# Fitting a nanobody to a condensation domain-containing protein

The site on this condensation domain-containing protein from *Granulicella mallensis* posed a problem of mixed chemistry. Its strands displayed methionine, phenylalanine, isoleucine and tryptophan, which invite nonpolar cover. Close by lay acidic and basic side chains, which are costly to take out of water unless they find new partners. A binder had to accommodate both.

Target sequence: MQQSAEKSIWIGMAAVKPRPGSETLSGSVSGAFVNVLTWASDSFEFREKAKELMDYLALDLIGVEDEEPLSERQKTGDMEPDITQIALEMKDNLRSIRYTTFHTWTETNA

Starting nanobody: QVQLQESGGGLVQAGGSLRLSCAASGNTKYTSFMGWYRQAPGKEREFVAAILGEGIILYADSVKGRFTISRDNAKNTVYLQMNSLKPEDTAVYYCASRVTAYWGQGTQVTVSS

Predicted starting complex, target first:
């Protein structure tokens, strides 16, 4: 019996902090929030893929919020402009894990 | 649509305290993350503090030890207790949910020397 779980594009917010040596969040960045998009069948798979992405980017994943299918988020009508473009690009790559602009904060005295 | 309403701003002398409140109403589906940001004249809006739905709390380094964020889920309200205020804390303080997707109208905090 083959698995019947269907995957769709999911979106959720990740709270992250840079590890030493991260080139993704350079300079004096102390932490960030970022939307993650990935193909997933449930929240657990979404969170696993978000963790994989953050490990690759040398970021500590502090938390994940509001993860849900992108179709549910689209019903609200308040999507950031780059989310629509990223989702279009993901249609041809079921293994992609994407992210949006980081909303960062910095140390006041480096 | 969520409505976020800040209150509690005002004028205070340096070293003093204020407590800001942010009440969420309307569609509260996306209010598990609640955060505070501030914007001083001539500066970009900056992160101050956030509380996540799982209870994780984050502070900007400039406010650690002086500010405390808390939540009352029964009232759908998030608080920012600001102690040991400095003139550099003078700003309009904004409440936000879903990171930066939904904003309140802001409350002015002025700290005099």

All the complexes described here were computer models, and every binding outcome was a prediction drawn from them, not a measurement. Residues are numbered sequentially along each chain, without an antibody numbering scheme, and belong to the nanobody unless assigned to the target.

In the starting model, the three binding loops (CDR1, CDR2 and CDR3) shared the interface with the framework. Phe33, Phe47, Leu58 and Val99 gathered around the target's own Phe33, while CDR1 also reached target Glu65, Asp66 and Glu68. In each round, a script made swaps in the baseline, the best design up to that point.

## Round 1: Leu52→Trp, Ile56→Leu, Arg98→Lys, Thr100→His

These four swaps, two in CDR2 and two in CDR3, brought a large predicted loss. Leu52 had rested against target Glu65, Ile56 against target Ile62 and Thr100 against target His103, while Arg98 had hydrogen-bonded to the backbone of target Asp78. The variant could not be placed reliably on the target, so there were no new contacts to interpret. The starting design remained the baseline.

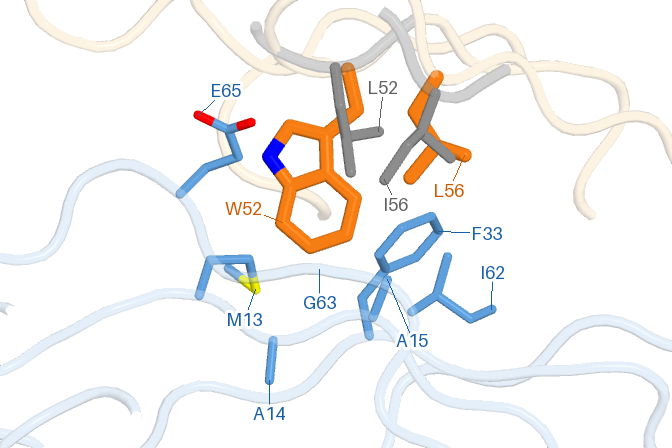
Leu52→Trp and Ile56→Leu near target Phe33, Ile62 and Glu65, with old side chains gray, new ones orange and target residues blue. Dashes in these pictures mark polar contacts in a single prediction; only those that persist from model to model count as bonds in the text.

## Round 2: Phe33→Trp, Gly53→Ser, Val99→Gly, Thr100→Phe

The calculation favored this set, which touched all three loops. Trp33 kept the old ring's contacts with target Met13 and Phe33 and extended to target Glu65. Ser53 added a side-chain hydrogen bond to that glutamate alongside the existing backbone one.

In CDR3, Gly99 gave up valine's packing on target Met13 and Phe33 but made backbone hydrogen bonds to target Asn35 and Asp66. Phe100 took over the vacated nonpolar contacts while still meeting target His103. This division of labor plausibly outweighed losing the salt bridge from Lys29 to target Glu68, though no swap could be credited alone. All four entered the baseline.

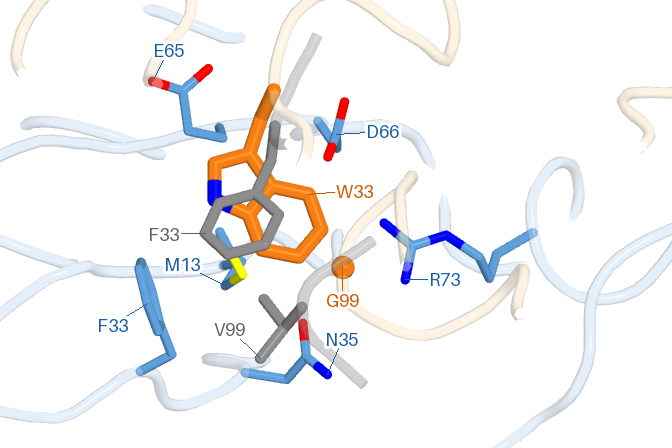
Phe33→Trp and Val99→Gly beside target Met13, Phe33, Asn35, Glu65 and Asp66.

## Round 3: Ile56→Leu, Leu58→Asn

This CDR2 pair was predicted to impair binding. Leu56, branched differently from isoleucine, only grazed target Ile62. Leu58 had covered target Phe33 and Trp105, whereas the polar Asn58 reached only the tryptophan. Thinner cover of the nonpolar strand residues was the likely cost, and neither swap was kept.

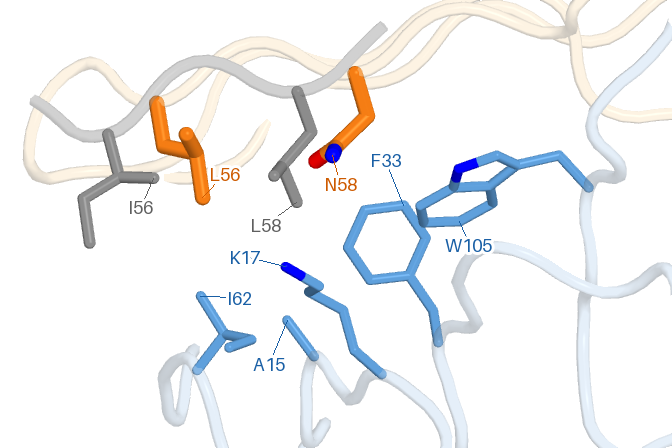
Leu58→Asn and Ile56→Leu with target Phe33, Ile62 and Trp105.

## Round 4: Ser32→Gly, Leu58→Phe

Together, these CDR1 and CDR2 swaps gave a predicted gain. Phe58 retained leucine's contacts with target Phe33 and Trp105 and added target Ala15, Lys17 and Ile62, as a broad ring can on a flat strand surface. Ser32 had been only loosely in contact, but Gly32 and its neighbor Trp33 now both made backbone hydrogen bonds to target Asp66, replacing those from Arg98 and Gly99. Either swap could have supplied the benefit, and both joined the baseline.

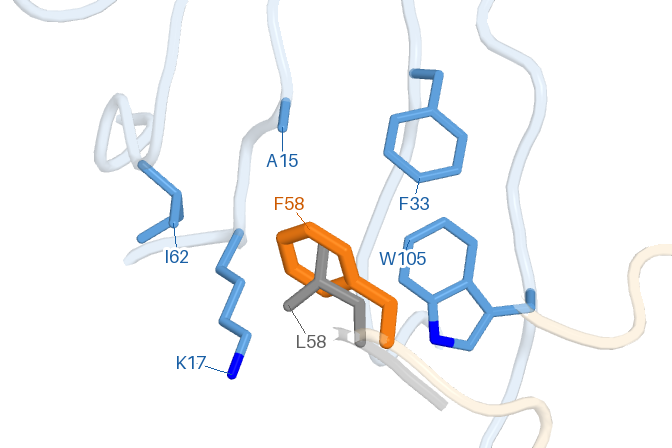
Leu58→Phe among target Ala15, Lys17, Phe33, Ile62 and Trp105.

## Round 5: Thr31→Tyr, Trp33→Lys, Glu54→Lys, Phe58→Tyr

With these four swaps, the nanobody was predicted to bind far worse. Lys33 lost the tryptophan's packing on target Met13, Phe33 and Glu65. Tyr58 hydrogen-bonded to that glutamate but left target Lys17, Ile62 and Trp105. Positions 31 and 54, marginal before, had no stable contacts. The whole nanobody shifted, perhaps because both aromatic anchors were disturbed, and the set was discarded.

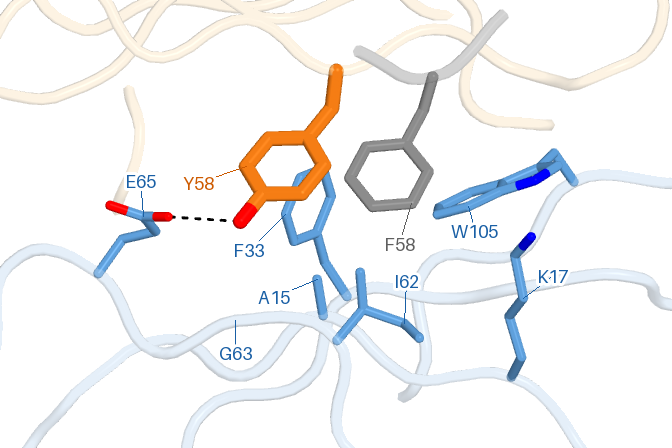
Phe58→Tyr with target Ala15, Phe33, Ile62, Glu65 and Trp105.

## Round 6: Gly99→Glu

This single CDR3 swap was strongly disfavored by the calculation. Glycine's backbone hydrogen bond to target Asn35 gave way to side-chain packing on target Met13 and Asn35. Glu99 formed a salt bridge with target Arg73 but also sat near the like-charged target Asp66, which lost its bond to Trp33. Crowding and repulsion probably outweighed the new ion pair, so Gly99 stayed.

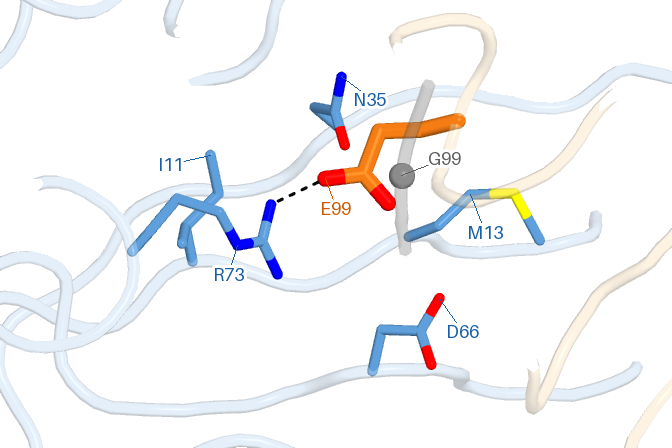
Gly99→Glu near target Met13, Asn35, Asp66 and Arg73.

## Round 7: Tyr30→Phe, Tyr59→Arg, Phe100→Arg, Tyr102→Arg

A large predicted loss followed these four swaps. Arg100 gained a salt bridge to target Glu80 and a hydrogen bond to target His103, but lacked the ring's contact with target Phe33. Phe30 no longer lay against target Glu68, Arg102 had little of tyrosine's contact with target Thr76, and position 59 stayed peripheral. The new polar contacts apparently could not repay the lost packing. The baseline stood.

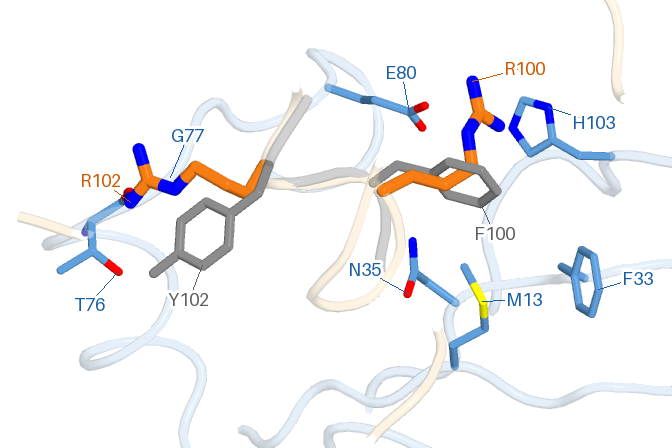
Phe100→Arg and Tyr102→Arg with target Phe33, Thr76, Glu80 and His103.

## Round 8: Ala101→Pro, Tyr102→Lys

This CDR3 pair was predicted to impair binding severely. Pro101, like alanine, hardly met the target. Lys102 traded packing on target Thr76 for a salt bridge to target Asp78. Elsewhere, Gly32 and Trp33 lost their bonds to target Asp66, and Arg98 its salt bridge to target Glu68. Proline's rigid backbone may have reshaped the loop, although the lysine could equally have been responsible. Both were dropped.

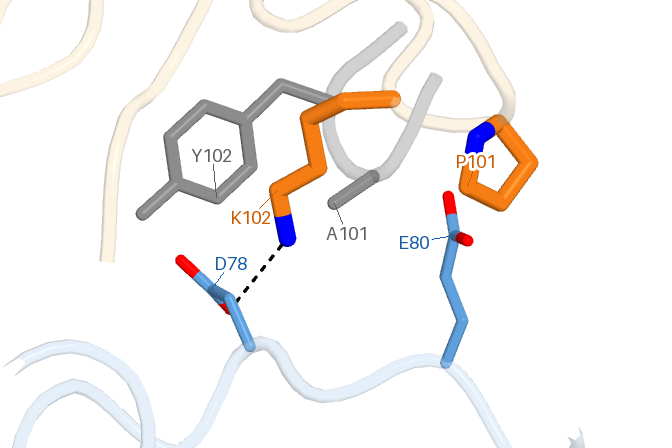
Ala101→Pro and Tyr102→Lys near target Asp78 and Glu80, with the old binder laid onto the new pose.

## Round 9: Ala101→His

The nanobody was predicted to bind better with this one CDR3 swap. Alanine had only brushed target Arg73 and Asp78. Histidine packed against the arginine and hydrogen-bonded to target Thr76, both on a helix, while Arg98 lost a bond to the backbone of target Glu72. A ring that is both flat and polar seemed well matched to this edge of the site, and His101 was carried into the baseline.

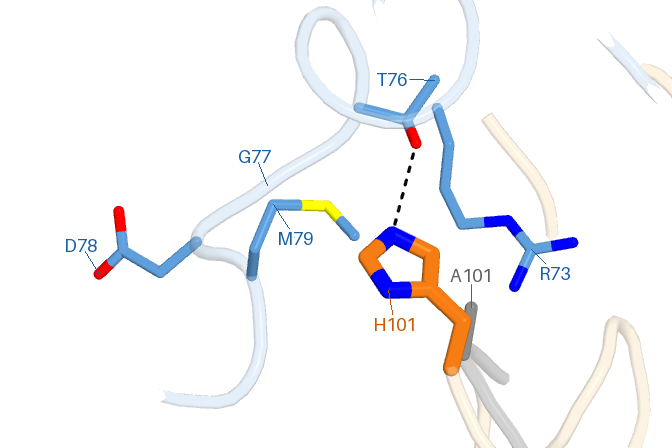
Ala101→His beside target Arg73, Thr76 and Asp78.

## Round 10: Tyr30→Gly, Trp33→Tyr, Arg98→Tyr, Gly99→Tyr

The calculation heavily disfavored this combination in CDR1 and CDR3. Gly30 lost the packing on target Glu68, and Tyr33 kept tryptophan's packing partners but not its backbone bond to target Asp66. Tyr98 replaced the salt bridge to target Glu68 with a hydrogen bond. Tyr99 lay across target Met13 and Phe33 through Asn35, while Phe100 left target Phe33, suggesting that the two rings competed for space. None was retained.

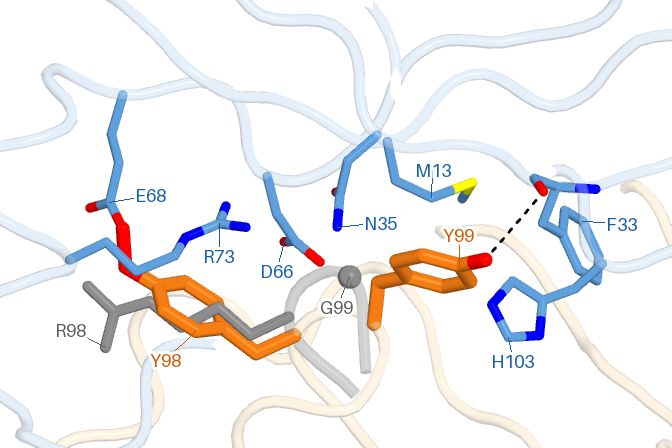
Arg98→Tyr and Gly99→Tyr with target Met13, Phe33, Asn35, Glu68 and Arg73.

## Round 11: Trp33→Thr, Gly99→Ser, Phe100→Trp, Tyr102→Arg

Here the four swaps produced a steep predicted loss. The small Thr33 reached only target Met13. Ser99, Trp100 and Arg102 held no lasting contacts, where their predecessors had engaged target Asn35, Phe33, His103 and Thr76. Much of the central interface had come apart, which probably explained the result, and the baseline was unchanged.

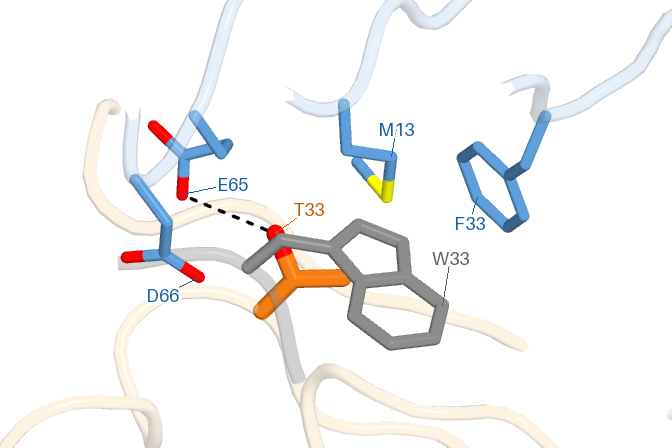
Trp33→Thr with target Met13, Phe33, Glu65 and Asp66.

## Round 12: Arg98→Tyr

On its own, this CDR3 swap was predicted to make binding much worse. Arg98 had formed a salt bridge with target Glu68 and hydrogen bonds to target Arg73 and Thr76, despite sharing the former's positive charge. Tyr98 removed that repulsion, packed broadly and hydrogen-bonded to target Glu68 and Arg73. However, the salt bridge disappeared, and Tyr30, His101 and Tyr102 each lost a contact. Arginine seemed to support a network of neighbors, and it stayed.

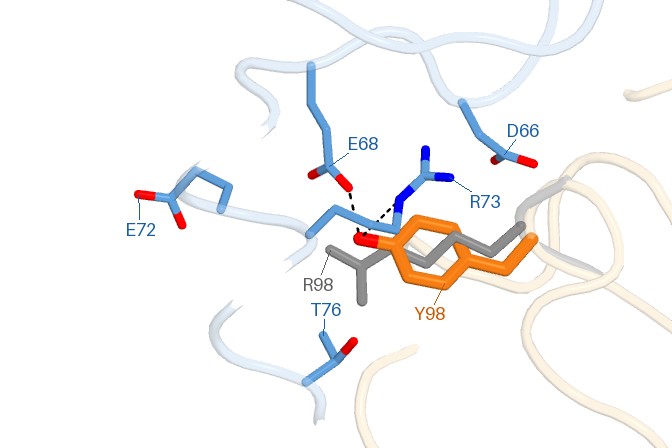
Arg98→Tyr among target Asp66, Glu68, Arg73 and Thr76.

## Round 13: Phe58→Lys, Tyr102→Phe

These CDR2 and CDR3 swaps were disfavored by the calculation. Lys58 kept target Trp105 but abandoned target Ala15, Lys17, Phe33 and Ile62. Phe102 still touched target Thr76 but, lacking a hydroxyl, could not hydrogen-bond to it. As with Asn58, a polar side chain appeared to cover the strands poorly, though neither was tested alone. The pair was set aside.

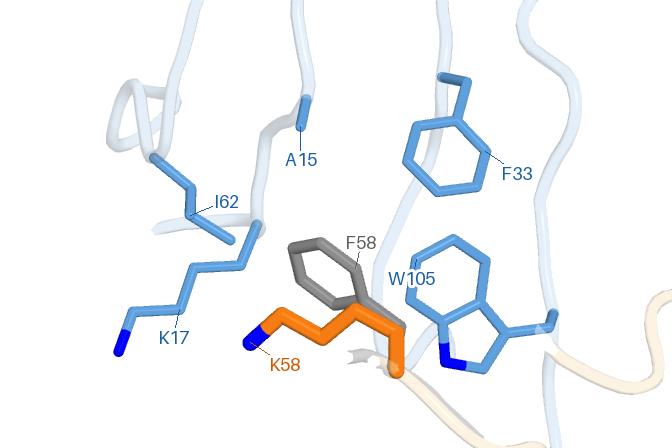
Phe58→Lys with target Ala15, Lys17, Phe33, Ile62 and Trp105.

## Round 14: Gly32→Gln, Phe100→Tyr

Changing these CDR1 and CDR3 positions was predicted to weaken binding greatly. Tyr100 held target His103 but lost target Phe33. Backbone hydrogen bonds also vanished, including those from positions 32 and 33 to target Asp66 and from Gly99 to target Asn35. The added bulk may have kept both loops from seating closely, and neither swap went forward.

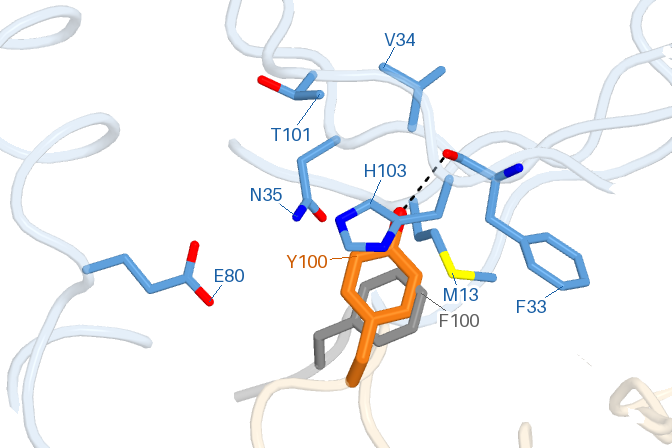
Phe100→Tyr near target Met13, Phe33, Asn35 and His103.

## Round 15: Gly32→Asn

This lone CDR1 swap resulted in a predicted loss. Asn32 preserved the backbone hydrogen bond to target Asp66 and added another through its side chain, so the contacts did not explain the outcome. Glycine's backbone freedom may have mattered more than an extra bond. Gly32 remained.

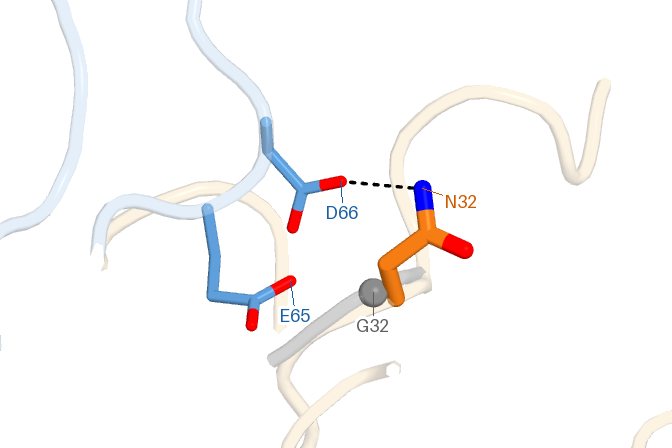
Gly32→Asn beside target Glu65 and Asp66.

## Round 16: Gly32→His, Gly99→Tyr

Replacing both glycines with rings was strongly disfavored by the calculation. His32 found no steady partner, and both CDR1 backbone bonds to target Asp66 were lost. Tyr99 exchanged its backbone bond to target Asn35 for broad packing and hydrogen bonds to the backbone of target Phe33 and Thr101. Those additions apparently did not compensate for the disruption, and the baseline kept its glycines.

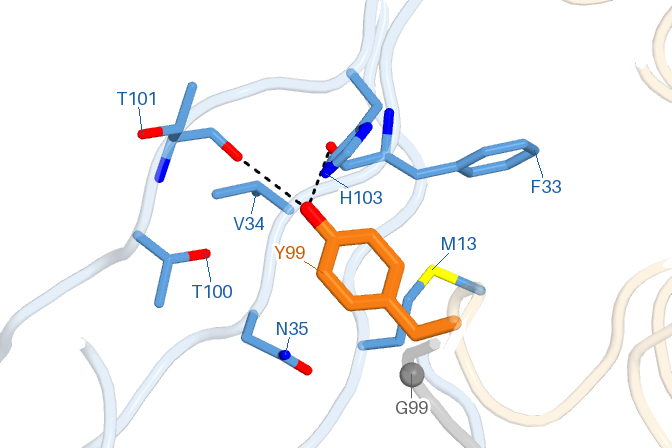
Gly99→Tyr with target Met13, Phe33, Val34, Asn35 and Thr101.

## Round 17: Thr31→Gln, Phe100→Asn

The design was predicted to bind far worse after these CDR1 and CDR3 swaps. No trustworthy binding arrangement emerged, leaving the new contacts unknown. Thr31 had only skimmed target Asp66, whereas Phe100 had packed on target Phe33 and His103, making the missing ring the likelier cause. Both were rejected.

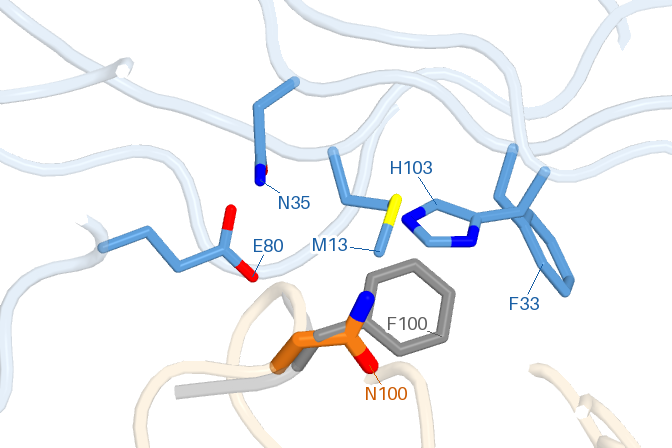
Phe100→Asn near target Met13, Phe33 and His103.

## Round 18: Tyr30→Gly, Trp33→Tyr

This CDR1 pair was predicted to impair binding, though less than when accompanied by the CDR3 tyrosines of round 10. Tyr33 reproduced tryptophan's packing and its backbone bond to target Asp66, but Gly30 could not cover target Glu68. Arg98 and Tyr102 also lost their hydrogen bonds to target Thr76. Either the missing ring or the smaller one could have loosened the fit, and the baseline was retained.

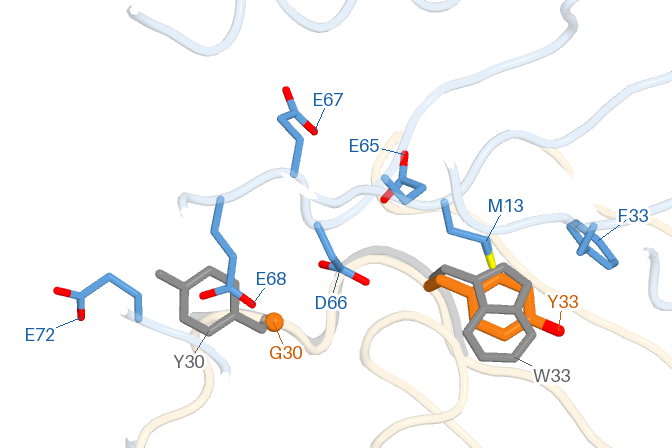
Trp33→Tyr and Tyr30→Gly with target Met13, Phe33, Glu65, Asp66 and Glu68.

## The resulting design

The best design overall came from round 9. It carried Ser32→Gly, Phe33→Trp, Gly53→Ser, Leu58→Phe, Val99→Gly, Thr100→Phe and Ala101→His. Its interface was modeled with confidence, and it was predicted to bind far better than the starting nanobody.

Final sequence: QVQLQESGGGLVQAGGSLRLSCAASGNTKYTGWMGWYRQAPGKEREFVAAILSEGIIFYADSVKGRFTISRDNAKNTVYLQMNSLKPEDTAVYYCASRGFHYWGQGTQVTVSS

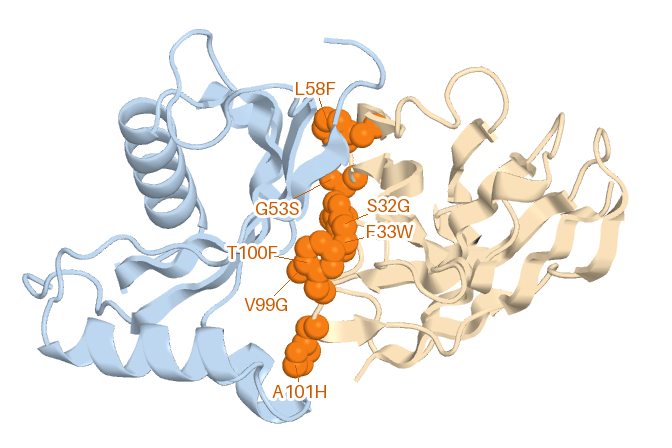
The whole final complex, with the target pale blue, the nanobody pale orange and side chains that differ from the start as orange spheres.

## What this target wants from a binder

The predictions favored an aromatic core around target Phe33, formed by Trp33, Phe58, Phe100 and the untested framework residue Phe47. These rings also covered target Met13, Ile62, His103 and Trp105, with Ile56 adding nonpolar contact. Much of this evidence came from combined swaps, so it supported the arrangement more firmly than any one residue.

Beside the core, the calculation preferred glycine at 32 and 99, where the backbone bonded to target Asp66 and Asn35. At the polar rim, single swaps supported Arg98, paired with target Glu68, and His101, against target Arg73 and Thr76. The favored design also had hydroxyls at 53 and 102 for target Glu65 and Thr76, and Tyr30 over target Glu68.

The predictions argued against larger residues at the two glycines, polar or charged replacements for the core rings, and exchanging Arg98 for tyrosine. New salt bridges and hydrogen bonds were poor guides by themselves, since several appeared in disfavored designs, usually alongside lost packing or lost backbone bonds.